Fitting a nanobody to the helices of a STAS domain

A protein surface that mixes oily and charged side chains poses an awkward chemical problem. A binder has to shield the hydrocarbon from water while leaving each nearby charge either solvated or paired. The target here, a STAS domain-containing protein from Flammeovirga, presented such a surface: a mostly helical site with leucine, valine and isoleucine among lysine, arginine and glutamate.

The target sequence: MEYSFFIYDGIINVKLKGDFLGLPKEKILIRDAKAFTRSGNTDFVIDASEVNHMNSGGLSMLVRLYTDISTHNGRMLLITPPEQLAKLLRITKLDKVFQTSGRRGEAMQKLRLSRA

The starting nanobody: EVQLVESGGGLVQPGGSLTLSCAASGFTFSPSSMAWYRQAPGKKRELVAGILDDGSAEYMDSVKGRFTISRDNAKNSVYLQMNSLRAEDTAVYYCATYRRDLDRDGGKVDLEILWGQGTLVTVSS

Predicted structure:
């Protein structure tokens, strides 16, 4: 599994790639994200378009990330989840917890408006 | 204590049918989502189908039209009807449920997946 961060317009963009199975590298992703929230960067766009597979461990990583962002009064928007992940979010009812969007531009605009 | 027990696995010829059952105990079944997963030798455990508390179902494309998930809340059971079976359907099939727990302070969302022991389905000539 791979991940990367970039900042655009004050919003943290996270790209997820590959298999998310609850392995130790996912804890490092959470630690890196916490560094941003502690620095006051609390709005995140999570790009899941290149996720191949996500099991319960990977889904728990998303929940922990959401919880950290939310406790710092930030927002997490998940974009372009693949079919397997989208169905899993619906079955677990996490689609009602995570805000989702079909496109990065739409997600970015929603976060800009919430800053008012 | 939550327990999930699968049954109904076995050996079947291609094109055949099987019905898997999952009996649940130790939790309130009616509001829980239920799912079937499978794991073929040397492969990752993958979602097959899920059913929400309102009876709506989700299927992976590889099984859509061939498999049907259903639930019987009075019997605390979920079923997987498997038709038109193929060699690639050979796997250990697992029943699962999802628990979402709030932190005692109410500030966190936690997810736990609970698994059964699995039942083997072999599709072979």
């Amino acid at each position: 599994m791979e991940y990367s961060f970039f900042i655009y317009d004050g919003i943290i963009n996270v790209k997820l790639k590959g298999d998310f199975l609850g392995l130790p590298k996912e804890k490092i992703l959470i630690r890196d994200a916490k560094a941003f929230t502690r620095s006051g960067n609390t709005d995140f766009v999570i790009d899941a378009s290149e996720v191949n597979h996500m099991n319960s461990g990977g889904l728990s990583m998303l929940v922990r990330l959401y919880t950290d962002i939310s406790t710092h009064n930030g927002r997490m928007l998940l974009i372009t989840p693949p079919e397997q992940l989208a169905k899993l979010l619906r079955i677990t009812k996490l689609d009602k917890v995570f805000q989702t969007s079909g496109r990065r531009g739409e997600a970015m605009q929603k976060l800009r408006l919430s800053r008012a | 204590e939550v327990q999930l027990v699968e049954s109904g696995g076995g050996l079947v010829q291609p094109g055949g049918s099987l019905t898997l059952s999952c009996a649940a105990s130790g939790f309130t079944f009616s509001p829980s989502s239920m799912a079937w997963y499978r794991q073929a030798p040397g492969k990752k455990r993958e979602l097959v189908a899920g059913i929400l508390d309102d009876g709506s179902a989700e299927y992976m494309d590889s099984v859509k039209g061939r498999f049907t998930i259903s639930r019987d809340n009075a019997k605390n059971s979920v079923y997987l009807q498997m038709n038109s079976l193929r060699a690639e359907d050979t796997a250990v099939y697992y029943c699962a449920t999802y628990r979402r727990d709030l932190d005692r302070d109410g500030g966190k969302v936690d997810l736990e997946i609970l698994w059964g022991q699995g039942t083997l389905v072999t599709v072979s000539s």

All structures and outcomes below were predicted by a model, and none was tested experimentally. Residues are numbered sequentially along each chain, without an antibody numbering scheme.

At the start, the binder's three loops, CDR1, CDR2 and CDR3, converged on target Ile91, while CDR3 also lay along the helix bearing target Leu59, Val63 and Thr67. Each mutant was made from, and compared with, the best design so far, called the baseline.

The first mutant combined Pro31→Asp in CDR1 with Gly107→Glu in CDR3. The proline had grazed target Lys93, and the glycine target Thr67 and Thr71. Predicted binding was stronger, and this became the baseline. Both new residues made only glancing contact, and binder Lys108 stopped resting on target Thr67, so the contacts left the gain unexplained.

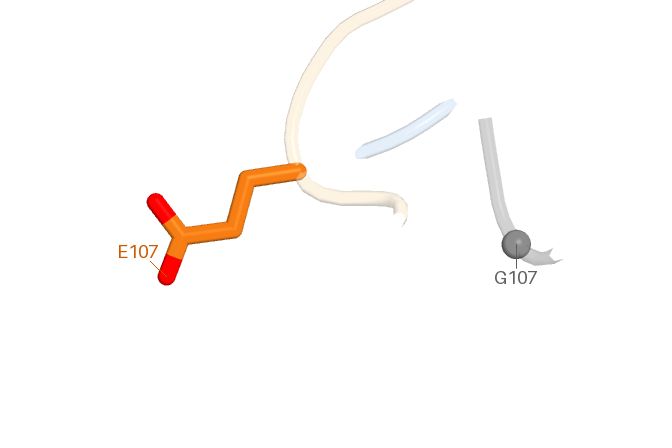
Gly107→Glu, with the old residue gray and the new orange; target residues, blue in close-ups, are too distant to appear here. Only one of the repeated predictions is pictured each time, with dashes for its possible hydrogen bonds; the text counts only contacts that most of the models share.

Next came Ser33→Tyr in CDR1 and Glu58→Asp in CDR2. The serine had hydrogen-bonded to the backbone of target Ile91, while the glutamate formed a salt bridge with target Arg90. The pair scored far below the baseline. The model could not place the binder reliably; perhaps tyrosine was too large for a position so near the target's backbone.

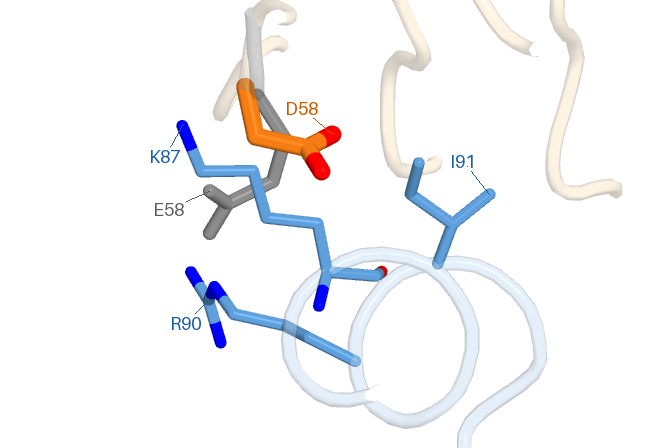
Glu58→Asp overlaid on the baseline pose, with target Lys87, Arg90 and Ile91.

Gly50→Phe, Leu52→Asp and Glu58→Gln altered three CDR2 residues that had touched target Ile91, the glycine only faintly. By the model, this mutant was much less likely to bind, and no dependable pose emerged. Added bulk, a charge beside the isoleucine and loss of the glutamate's salt bridge were all plausible causes.

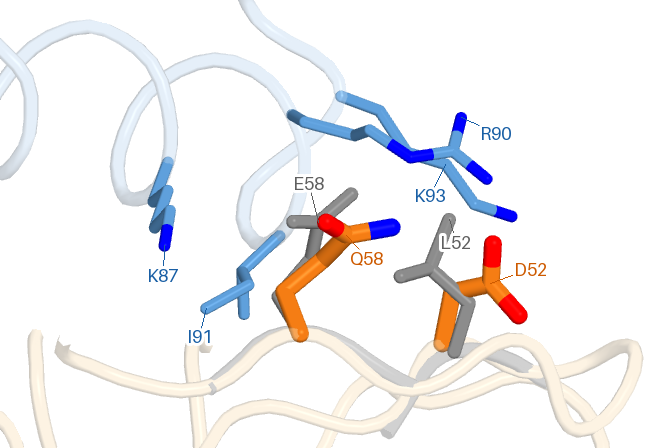
Glu58→Gln and Leu52→Asp overlaid on the baseline pose, with target Lys87, Arg90, Ile91 and Lys93.

Asp53→Glu in CDR2 and Asp110→Trp in CDR3 replaced the salt-bridge partners of target Lys93 and Arg64, respectively. Predicted affinity was essentially unchanged, and the baseline stayed. The glutamate kept its bridge, whereas the tryptophan merely brushed target Ser60. New packing of binder Leu111 against target Thr92 and Leu94 may have offset the lost charge pair.

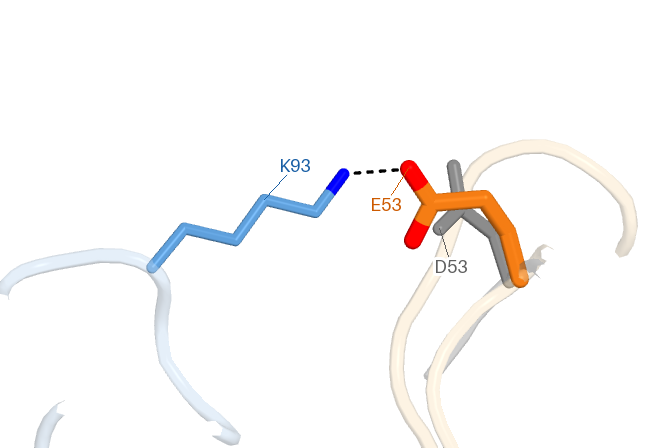
Asp53→Glu beside target Lys93.

Another mutant joined Asp31→Ala to Val109→Leu and Leu111→Phe in CDR3. The aspartate had skimmed target Lys93, the valine lay on target Val63, and the leucine touched target Leu59 and made a backbone hydrogen bond to target Ser60. It scored above the baseline, and all three mutations were kept. Binder Leu109 now reached target Val63, Tyr66, Val97 and Phe98, with a backbone hydrogen bond to Thr67. Binder Phe111 lost the Ser60 bond but covered target Leu59, Val63, Thr92 and Leu94. The larger side chains probably buried more of this oily patch, though no single mutation could be credited.

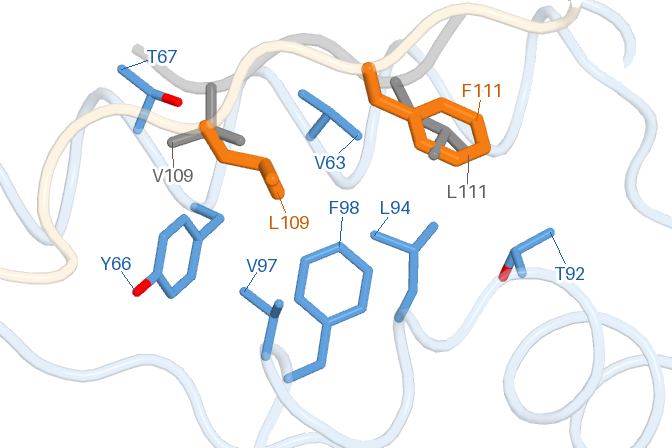
Val109→Leu and Leu111→Phe among target Val63, Tyr66, Thr67, Thr92, Leu94, Val97 and Phe98.

Glu58→Asp returned alongside Lys108→Pro in CDR3. The glutamate had lain against target Lys87 and Ile91 while pairing with Arg90; the lysine hardly reached target Thr67 and Thr71. Predicted binding was weaker. The aspartate kept the salt bridge but left Ile91. The proline took up contacts with target Tyr66 and Thr67, while binder Leu109 lost both, along with target Val63. Either the shorter acid or a stiffened loop could have been responsible.

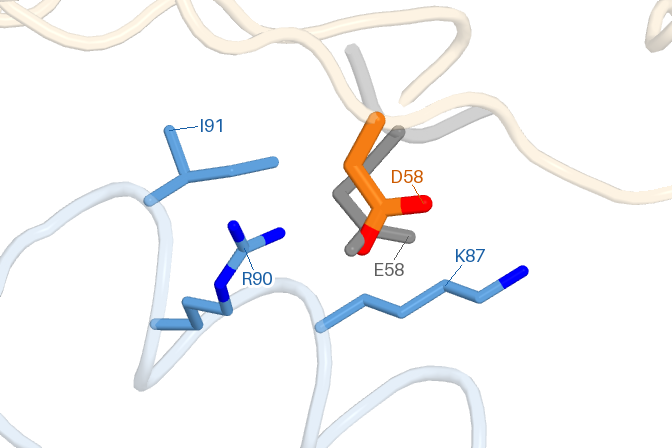
Glu58→Asp with target Lys87, Arg90 and Ile91.

Asp53→Trp and Glu58→Trp exchanged the CDR2 acids facing target Lys93 and Arg90 for large aromatic rings. Modelled affinity was far lower, and the binder's placement was uncertain. Tryptophan cannot form a salt bridge, so this positively charged edge probably lost two partners and may also have been crowded.

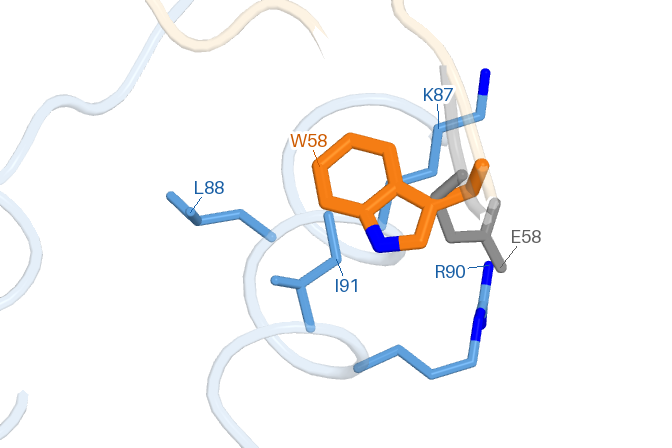
Glu58→Trp overlaid on the baseline pose, with target Lys87, Leu88, Arg90 and Ile91.

Ser33→Thr was paired with Ser56→Arg in the binder's CDR2. The first serine had bonded to the backbone of target Ile91, and the second had no lasting contact. Together they were predicted to be harmful. Threonine kept the hydrogen bond and also leaned on Ile91, while arginine found no regular partner, so the contacts offered no clear explanation.

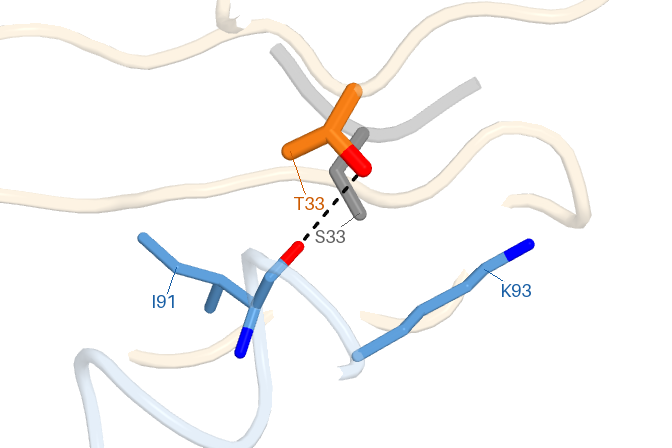
Ser33→Thr beside target Ile91 and Lys93.

In CDR3, Arg100→Gly and Glu107→Gly removed two side chains. The arginine had hydrogen-bonded to the backbone of target Lys93 and stretched across target Lys93, Leu94 and Val97; the glutamate hovered near target Ser70 and its neighbors. The mutant scored below the baseline. Neither glycine held a contact, and binder Leu109 lost its bond to target Thr67. Losing the well-connected arginine seemed the likelier cause.

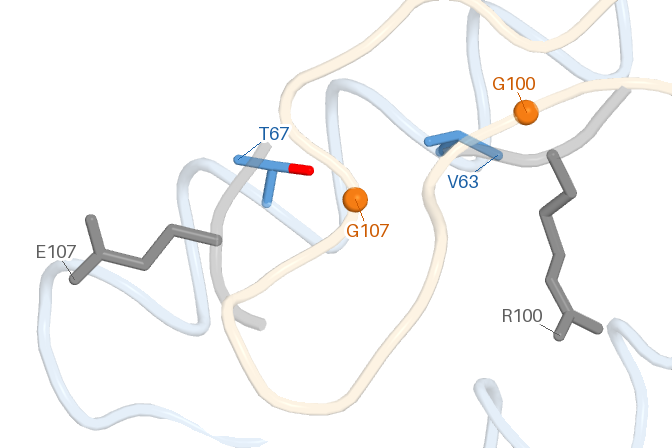
Glu107→Gly and Arg100→Gly, with target Val63 and Thr67.

Ser33→Tyr and Arg100→Gly were then combined with Glu107→Gln. The serine and arginine had bonded to the target backbone at Ile91 and Lys93, while the glutamate was only loosely engaged. Predicted binding was much weaker, with no trustworthy pose. Disturbing both backbone bonds at once probably mattered more than neutralizing the glutamate.

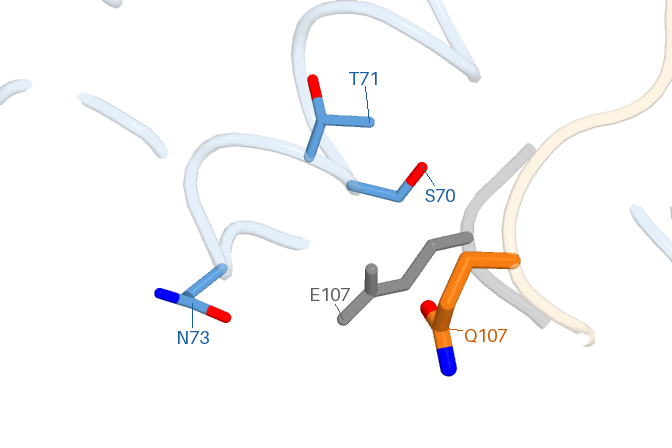
Glu107→Gln overlaid on the baseline pose, with target Ser70, Thr71 and Asn73.

Gly106→Thr and Glu107→Gly changed neighbors in CDR3. The old glycine had made a backbone hydrogen bond to target Tyr66, and the glutamate had skirted the same helix. Computed affinity was higher, making this the new baseline. The threonine only grazed target Ser70 and Thr71, but binder Gly107 formed a backbone hydrogen bond to Ser70. Moving the flexible glycine along by one position may have let the loop settle more comfortably.

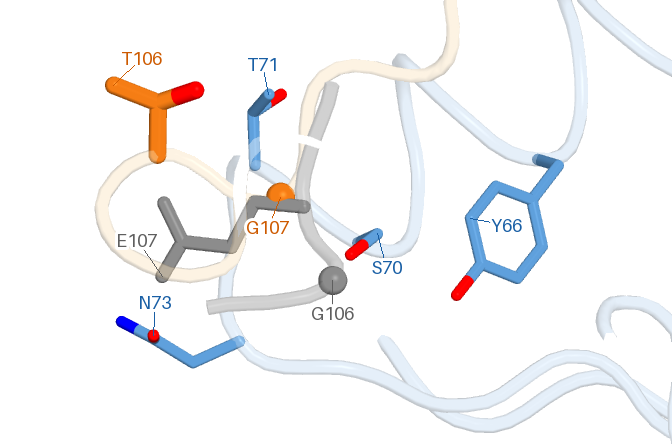
Glu107→Gly and Gly106→Thr near target Tyr66, Ser70, Thr71 and Asn73.

Leu52→Tyr and Leu109→Ser replaced one leucine resting on target Ile91 and another spanning target Val63, Tyr66, Val97 and Phe98. The result scored far below the baseline. The binder shifted, with tyrosine touching target Arg90 and Ile91 and bonding to the Arg90 backbone, while serine engaged only target Thr67. A small polar residue was probably poor cover for the hydrophobic patch, although the tyrosine may have contributed to the shift.

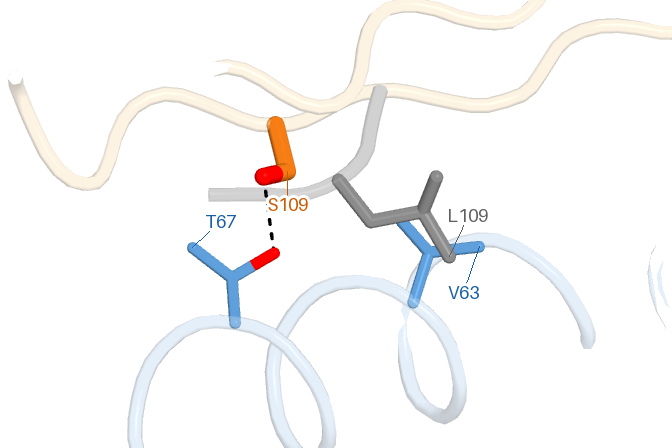
Leu109→Ser with target Val63 and Thr67.

Arg100→Asp and Leu109→Val altered that same CDR3 leucine and the arginine lying along target Lys93 and Leu94. The model judged binding much less likely. Aspartate made no persistent contact, and valine reached only target Val63. Both side chains were apparently too short, and opposite charge did not bring the aspartate into a pair with Lys93.

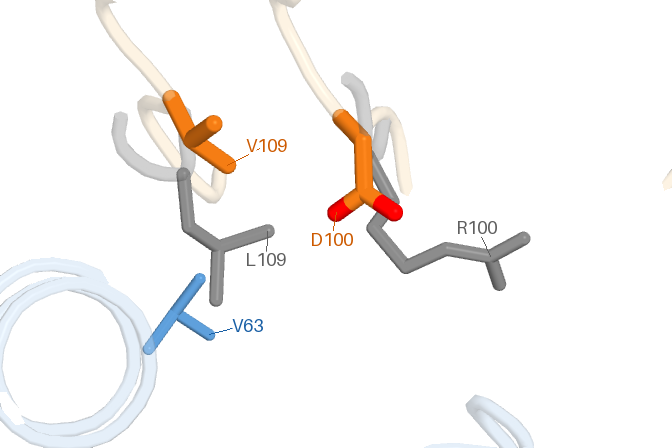
Leu109→Val and Arg100→Asp, with target Val63.

Glu58→Asp and Arg100→Phe changed the partners of target Arg90 and the target Lys93 backbone. This combination was predicted to be very harmful. The aspartate retained the glutamate's contacts, while phenylalanine lay against target Lys93 and Val97 without the hydrogen bond or the Leu94 contact. That suggested packing alone could not replace arginine's polar tip, though the shorter acid may have shared the blame.

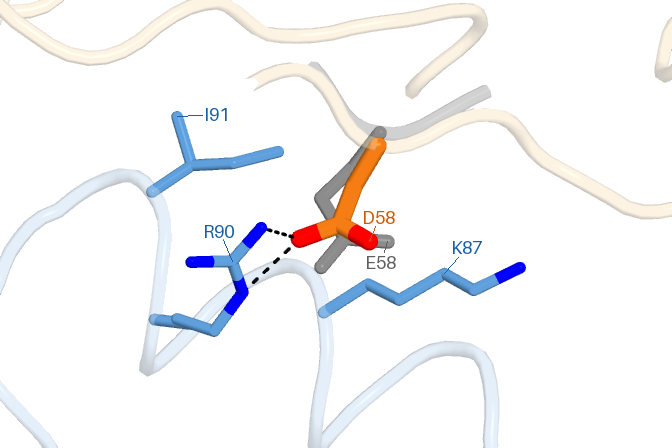
Glu58→Asp beside target Lys87, Arg90 and Ile91.

Ala35→Pro in CDR1 and Thr106→Val involved residues at the fringes of target Ile91 and of target Ser70 and Thr71, respectively. Predicted affinity was lower. Both replacements kept those faint contacts, which left the drop unexplained. Proline, lacking a backbone NH, might have strained the nanobody's own strand.

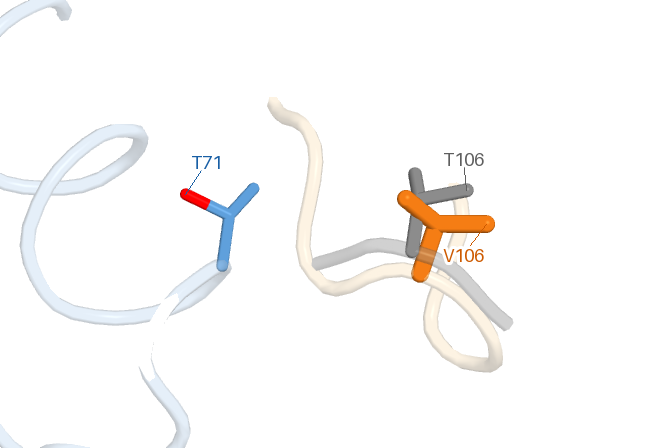
Thr106→Val near target Thr71.

Two tyrosines changed in Tyr59→Val and Tyr98→Trp. The first, in CDR2, had made a backbone hydrogen bond to target Lys87; the second, in CDR3, sat against target Thr92 and Ile91. Binding was predicted to be weaker. Those contacts survived, but binder Leu52 lost touch with Ile91, hinting that the fit around it had been disturbed.

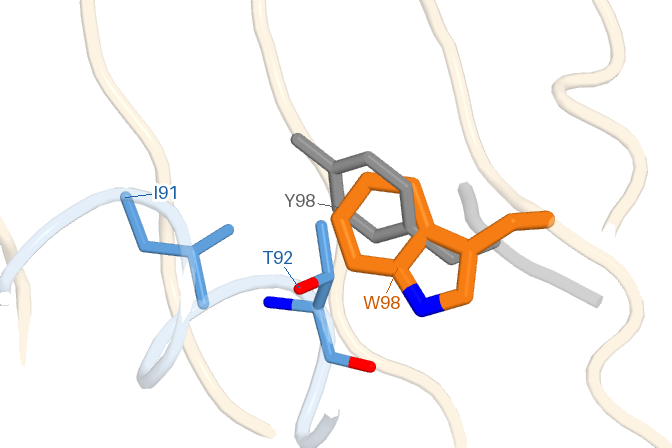
Tyr98→Trp with target Ile91 and Thr92.

Ser33→Val, Thr106→Ile and Gly107→Leu introduced three hydrophobic side chains. The serine and glycine had hydrogen-bonded to target Ile91 and Ser70, and the threonine had brushed target Ser70 and Thr71. This mutant scored far below the baseline and could not be positioned with confidence. Valine lacks serine's hydroxyl, and leucine may have restricted a bend that glycine allowed.

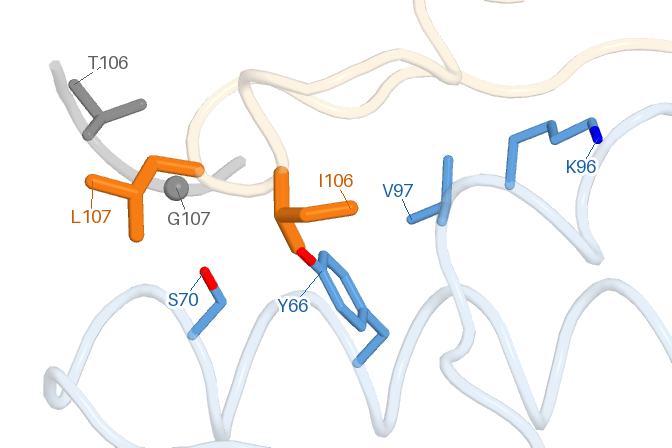
Gly107→Leu and Thr106→Ile overlaid on the baseline pose, with target Tyr66, Ser70, Lys96 and Val97.

Ser33→Gly, Gly50→Asp and Gly107→Asn changed the same two hydrogen-bonding residues, plus the glycine just within reach of target Ile91. Predicted binding was far weaker. With no reliable pose to inspect, the missing hydroxyl and a charge beside the oily isoleucine remained reasonable guesses.

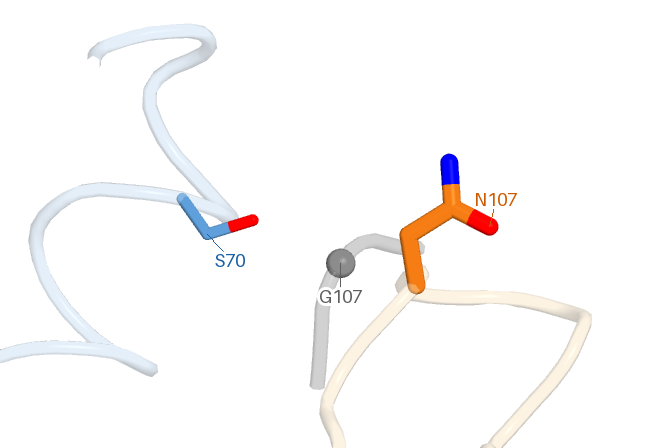
Gly107→Asn overlaid on the baseline pose, with target Ser70.

The best design overall was therefore the baseline set by Gly106→Thr and Glu107→Gly. It differed from the start by Pro31→Ala, Gly106→Thr, Val109→Leu and Leu111→Phe, with position 107 back at glycine. It scored far above the starting nanobody, although the model was only moderately confident of its interface.

Its sequence: EVQLVESGGGLVQPGGSLTLSCAASGFTFSASSMAWYRQAPGKKRELVAGILDDGSAEYMDSVKGRFTISRDNAKNSVYLQMNSLRAEDTAVYYCATYRRDLDRDTGKLDFEILWGQGTLVTVSS

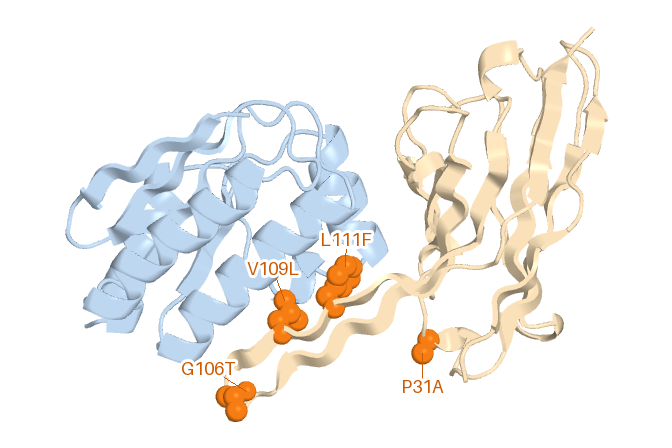
The whole final complex, with the target pale blue, the binder pale orange and side chains that differ from the start as orange spheres.

For this target, the predictions favored large hydrophobic side chains at binder positions 109 and 111, where leucine and phenylalanine together covered target Leu59, Val63, Tyr66, Leu94, Val97 and Phe98. They also favored a close fit around target Ile91, with binder Leu47, Leu52 and Tyr98 supplying the packing and the small Ser33 bonding to its backbone. Along the charged edge, the preferred designs paired binder Asp53 with target Lys93 and binder Glu58 with target Arg90, while binder Arg100 reached the Lys93 backbone. Glutamate appeared acceptable at binder position 53, and threonine followed by glycine suited positions 106 and 107.

The predictions disfavored every mutant that replaced binder Ser33, Glu58 or Arg100, shortened Leu109, or put bulk or charge at positions 50 and 52. Since those mutations always came with others, their individual costs remained inferences. Overall, the model preferred a binder that covered the oily patch more fully while keeping its hydrogen bonds and salt bridges around target Arg90, Ile91 and Lys93.